# Editing a minibinder against an Elusimicrobiota RNA-binding protein

The binder covered a largely hydrophobic surface on an RNA-binding protein from unclassified Elusimicrobiota, running from the start of the target chain across a helical face to a strand. Computed structures and outcomes, with no measurements, underlie every statement about binding here.

Target, possibly a single domain: MLTPAKDIVKKLLAQYGINNETYALYDVWNKELGKIAKKARMIGKTGGTILVHVDNPIYKQELTIRKKEFIKKINDHFGRRIVDDIKIVKKETSAEK

Starting binder, 63 residues: SREEEIARYKRRVVELHAEVQGLVAEFEAEFKENGLSDKPFAIIKEALRLADEQQELMDILAQ

The predicted pose of the binder on its target:
């Protein structure tokens, strides 16, 4: 019998760190950060750190300056502390160290 | 006949497996380019829907 497709999808989600928390976080990210969210793409989360790719230097600087404000807004939305930091990464890869 | 029904279900199980593998490849390509966005999430939703259909058929075949 073939490997169940659900196991294939579960392995994919685990590989990329996607779960109910990250899905909800993505939704909140777009709602709370507004236009910044369109230019600062969330590419994952490791522990309490959101990983973000930002091409535009203006939005990169804005995100860096307002980082703690955004973290507070996100955690306030969830009613608990799920995010400790936002890290801007240069190259999109889950394996980048 | 029941034998024909079983054969159709088995073919659909294989077909769904291949479709999900294709969606996984689409997800990886989309994610590499754009990160978490509406499109990768839509791909995941479709893959889960197909996986649910496959599971229903597999449950029927296991009787």
């Amino acid at each position: 019998m073939l490997t169940p497709a659900k196991d294939i999808v579960k392995k994919l989600l685990a590989q990329y760190g996607i779960n109910n928390e990250t899905y909800a976080l993505y939704d909140v990210w777009n709602k709370e950060l507004g236009k910044i969210a369109k230019k600062a793409r969330m590419i994952g989360k490791t522990g309490g750190t959101i990983l973000v790719h930002v091409d535009n230097p203006i939005y990169k600087q804005e995100l860096t300056i307002r980082k703690k404000e955004f973290i507070k807004k996100i955690n306030d939305h969830f009613g608990r502390r799920i995010v400790d930091d936002i890290k801007i990464v240069k190259k999109e890869t889950s394996a980048e160290k | 006949s029941r034998e024909e029904e079983i054969a159709r279900y088995k073919r659909r199980v294989v077909e769904l497996h291949a479709e999900v593998q294709g969606l996984v490849a689409e997800f990886e390509a989309e994610f590499k380019e754009n990160g978490l966005s509406d499109k990768p999430f839509a791909i995941i939703k479709e893959a889960l829907r197909l996986a649910d259909e496959q599971q229903e058929l597999m449950d029927i075949l296991a009787q």

Two binder helices and their connecting loop formed the interface. Each mutant was made from and compared with the reference, the best design up to that point. All edits were to the binder.

## p.Leu36Phe

Loop residue Leu36 touched target Ile18 and Met42, sharing a backbone hydrogen bond with the latter. Predicted affinity increased with phenylalanine, and this mutant became the reference. Phe36 kept the bond and traded target Ile18 for Thr22, Tyr26, Ile43 and Gly44. Its broad ring probably filled the space between the target's helix and strand more fully.

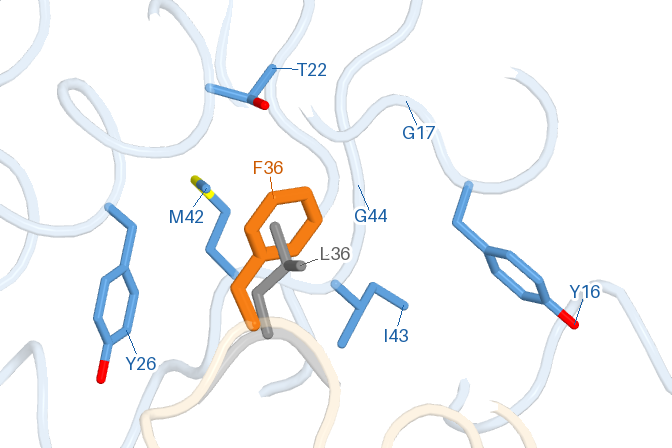
p.Leu36Phe near target Thr22, Tyr26 and Met42, with the old side chain gray, the new one orange and target residues blue. Here and below, any dashes link polar atoms that lie close in one sampled model; the text follows the consensus of the predictions, so the two can differ.

## p.Ala47Met

Ala47, in helix 2, only grazed target Val9. Methionine left predicted affinity essentially unchanged and was not kept. It reached target Val9 and Leu12, but this extra hydrophobic contact brought no clear benefit.

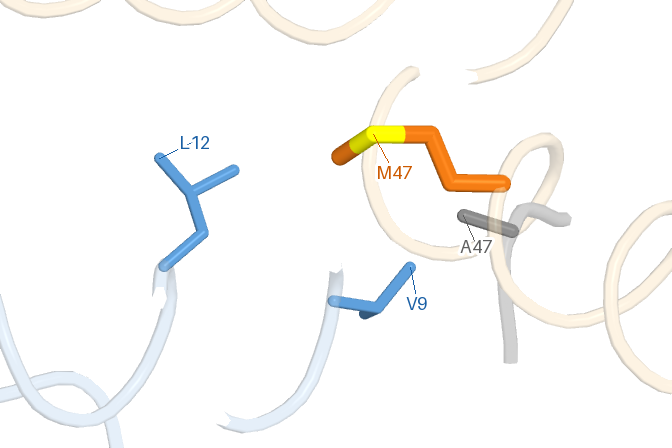
p.Ala47Met beside target Val9 and Leu12.

## p.Phe31Leu/p.Ala51Phe

Phe31, in helix 1, rested against target Tyr16, and Ala51, in helix 2, against target Ala5 and Lys6. Predicted affinity decreased sharply. The binder could not be placed reliably, leaving its contacts unknown. Crowding at position 51 or loss of the ring at 31 could have been responsible.

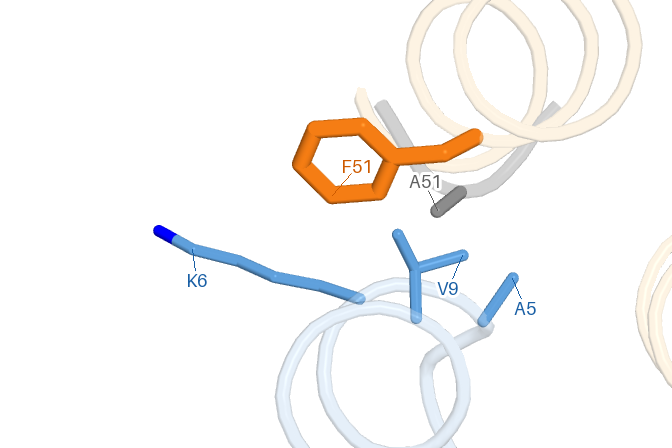
p.Ala51Phe with target Ala5, Lys6 and Val9.

## p.Phe36Leu/p.Lys39Glu

Phe36 bridged the target's helix and strand, while Lys39, in helix 2, had no lasting partner on the target. The pair decreased predicted affinity. Glu39 found no partner either, and Leu36 lost target Thr22, Tyr26 and Gly44. Since it reversed the first gain, the leucine was the likelier cause.

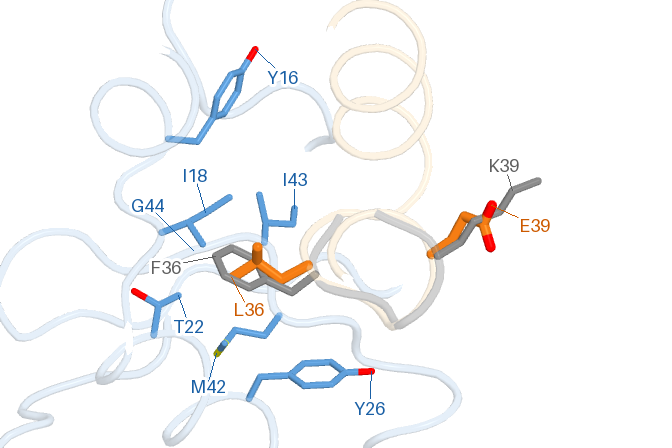
p.Phe36Leu/p.Lys39Glu, with target Thr22, Tyr26 and Met42.

## p.Glu28Leu/p.Phe36Trp

Glu28, in helix 1, touched target Leu12 and hydrogen-bonded to target Tyr16; Phe36 was bonded to the target Met42 backbone. A decrease in predicted affinity followed. Both hydrogen bonds vanished, and Trp36 gave up target Tyr26 and Ile43 while reaching target Lys45. Tryptophan may have been too bulky, though either edit could have hurt.

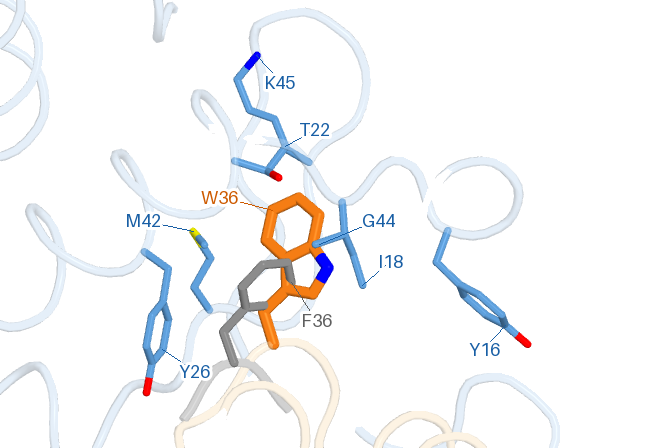
p.Phe36Trp among target Thr22, Met42, Gly44 and Lys45.

## p.Phe41Leu/p.Gln55Val

In helix 2, Phe41 lay against target Tyr23 and Tyr26, and Gln55 hydrogen-bonded to target Lys6. Predicted affinity held roughly steady, and the reference stayed. Leu41 retained only target Tyr23, while Val55 touched target Lys6 without the bond. New contacts from binder Phe31 and Phe36 may have compensated.

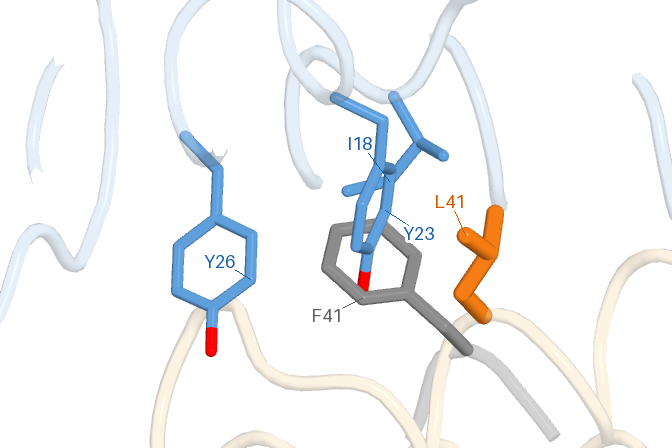
p.Phe41Leu beside target Tyr23 and Tyr26.

## p.Ser37Thr

Ser37, in the loop, brushed target Tyr26. With threonine, predicted affinity decreased. Thr37 made only glancing contact with target Tyr26 and Arg41, while binder Asp38 leaned onto that tyrosine and binder Phe36 lost it. The branched side chain may have shifted the loop.

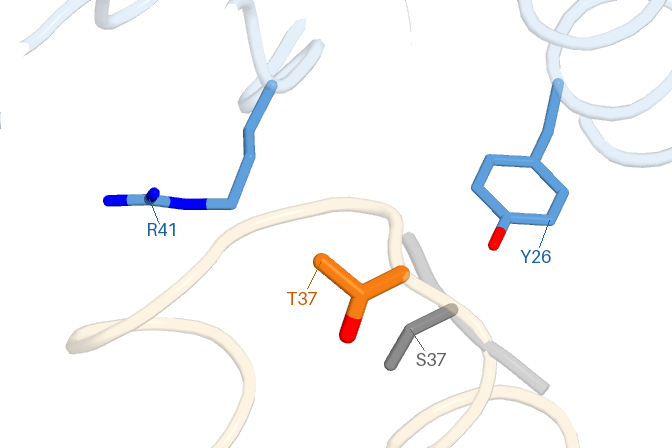
p.Ser37Thr near target Tyr26 and Arg41.

## p.Phe36Leu/p.Ile44Val

Phe36 occupied its site between helix and strand, and Ile44, in helix 2, touched target Leu13. Shrinking both decreased predicted affinity. Val44 kept its partner, but Leu36 held only target Met42 and Ile43, without the backbone bond. This again suggested a need for phenylalanine, although valine was never tested alone.

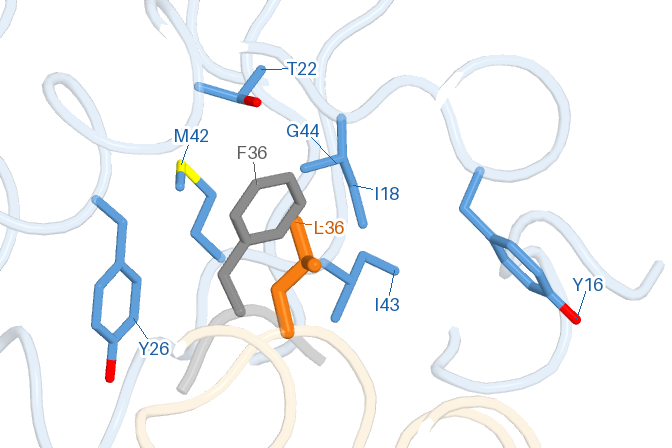
p.Phe36Leu with target Tyr26, Met42 and Ile43.

## p.His17Asn/p.Glu33Ile

In helix 1, His17 touched target Leu2 and Thr3, bonding to the Thr3 backbone, and Glu33 formed a salt bridge with target Lys91. Predicted affinity hardly moved, so neither edit was kept. Asn17 preserved the hydrogen bond, and the Ile33 backbone bonded to target Arg41. The salt bridge appeared dispensable in this combination.

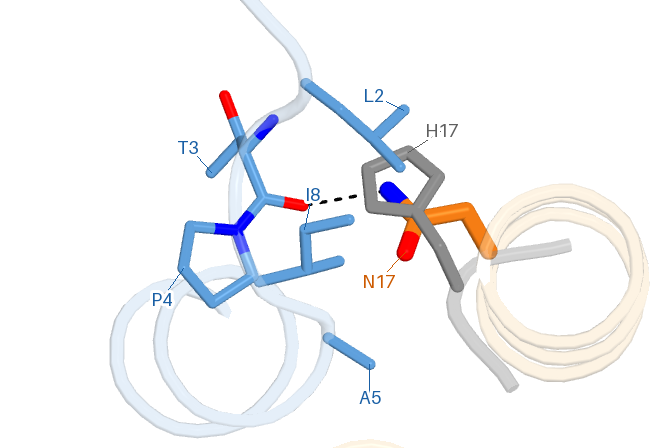
p.His17Asn next to target Leu2 and Thr3.

## p.Phe41Ile

Phe41 spanned target Tyr23 and Tyr26. Isoleucine decreased predicted affinity. It still touched both tyrosines, so its partners did not explain the result, though binder Gln55 lost its bond to target Lys6. Branching close to the backbone may have suited this helical position poorly.

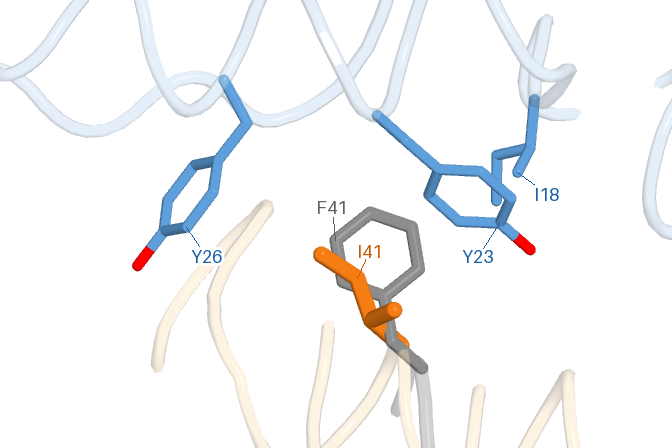
p.Phe41Ile beside target Tyr23 and Tyr26.

## p.Phe41Met

Methionine replaced the same ring between target Tyr23 and Tyr26. Predicted affinity stayed about level, and Phe41 remained. Like leucine, Met41 touched only target Tyr23. The binder's Gln55 bond disappeared here too, making side-chain shape the more plausible explanation for isoleucine's result.

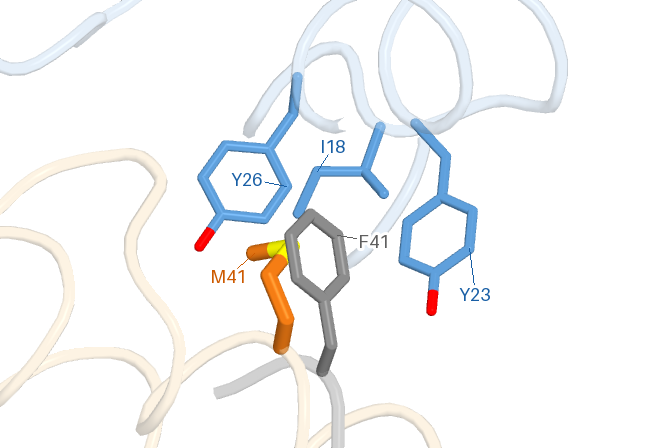
p.Phe41Met with target Ile18, Tyr23 and Tyr26.

## p.Glu28Trp

Glu28 lay against target Leu12 and bonded to target Tyr16. Tryptophan caused a large decrease in predicted affinity. No dependable binding arrangement emerged, so any reason is tentative: the indole could not accept a hydrogen bond as glutamate did, and may have crowded the target helix.

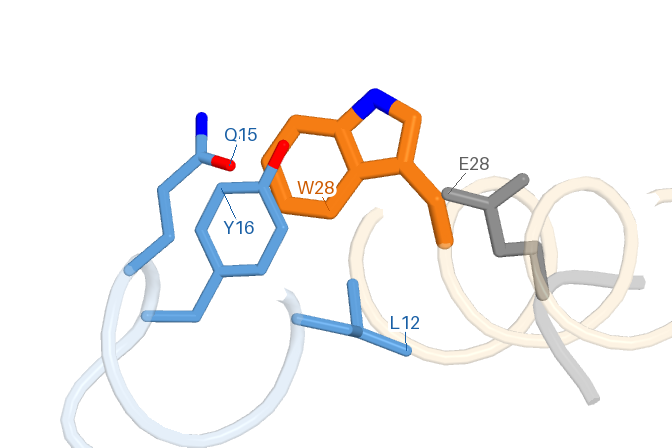
p.Glu28Trp near target Leu12, Gln15 and Tyr16.

## p.Asp38Glu

Asp38, early in helix 2, hydrogen-bonded to target Tyr26. Predicted affinity decreased with glutamate. Glu38 leaned against the tyrosine but bonded to it only through the binder backbone, suggesting that the shorter aspartate placed its carboxylate better.

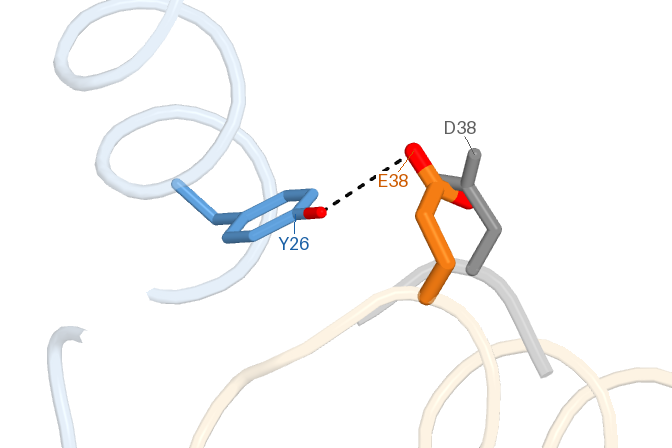
p.Asp38Glu beside target Tyr26.

## p.Pro40Leu/p.Ala47Met

In helix 2, Pro40 had no persistent target contact and Ala47 skimmed target Val9. Predicted affinity increased greatly, making this mutant the reference. Met47 reached target Val9 and Leu12, while Leu40 just brushed target Ile18. Binder Phe36 and Ile44 also gained target Ile18, and binder Phe31 gained target Ile43.

Because Met47 alone had been neutral, Leu40 evidently mattered, either independently or together with it. Removing the rigid proline may have let the neighbouring residues settle more closely.

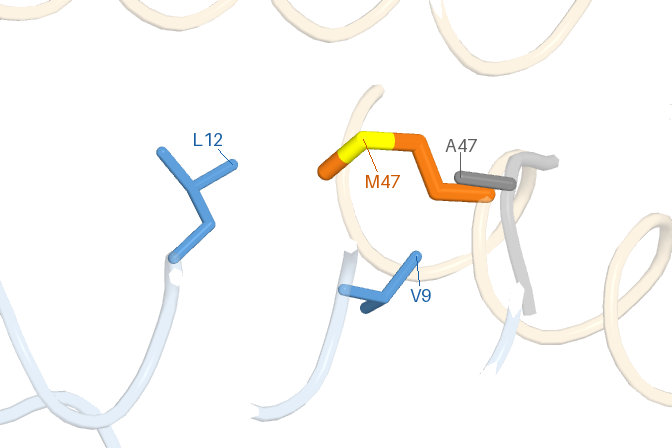
p.Ala47Met against target Val9 and Leu12.

## p.Gln21Ser/p.Phe31Trp

In helix 1, Gln21 grazed target Ile8, and Phe31 touched target Tyr16 and Ile43. This pair produced a steep decrease in predicted affinity. Ser21 lost its faint contact and Trp31 kept both partners, changes too modest to explain the drop. An oversized ring or a less stable helix was possible.

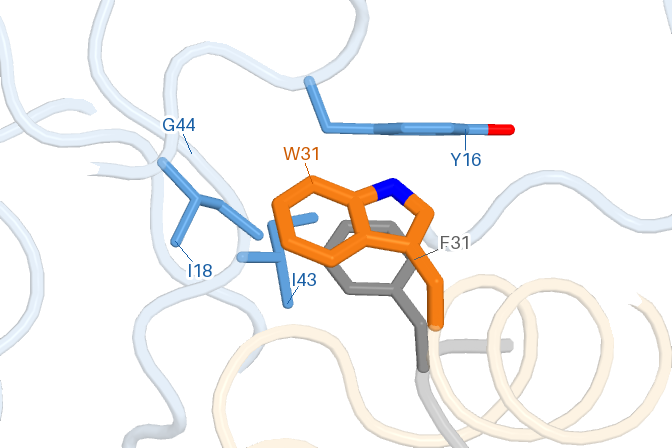
p.Phe31Trp near target Tyr16 and Ile43.

## p.Ser37Ala/p.Ala51Val

Ser37 lightly touched target Tyr26, and Ala51 sat against target Ala5 and Lys6. Predicted affinity decreased markedly. Ala37 grazed target Tyr26 and Arg41, and Val51 added target Val9. Contacts around target Leu2 rearranged, and binder His17 lost its bond to target Thr3. Valine may have wedged the helices apart, though loss of the serine hydroxyl could also have contributed.

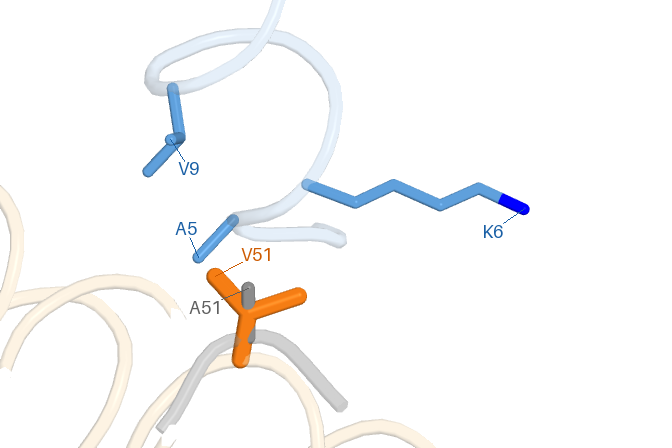
p.Ala51Val with target Ala5, Lys6 and Val9.

## What this target wants from a binder

The best design carried p.Leu36Phe/p.Pro40Leu/p.Ala47Met, with a confidently modelled interface and predicted affinity far above that of the start.

Final binder: SREEEIARYKRRVVELHAEVQGLVAEFEAEFKENGFSDKLFAIIKEMLRLADEQQELMDILAQ

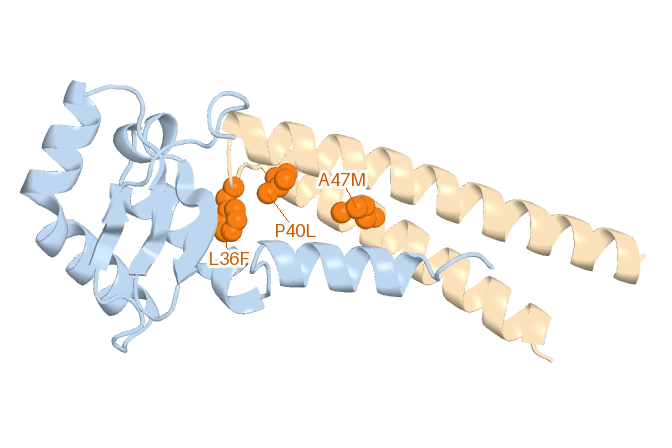
The final complex, with the target pale blue, the binder pale orange and side chains differing from the start as orange spheres.

The predictions favored phenylalanine at binder position 36, lying between target Tyr26 and Ile43 with its backbone bonded to target Met42. They also favored Leu40 paired with Met47. Binder Val24, Phe27, Phe31, Ile44, Met47 and Leu48 supplied hydrophobic cover for target Val9, Leu12, Leu13, Tyr16 and Ile18, while binder His17 and Gln54 bonded to the target backbone near its start.

Around target Tyr23 and Tyr26, the predictions preferred serine at binder position 37, aspartate at 38, and phenylalanine, methionine or probably leucine at 41. They argued against Thr37, Glu38, Ile41 and Trp28 in the binder. Enlarging Ala51, replacing Phe31 or introducing Trp36 also looked unfavorable, although each was tested only alongside another edit.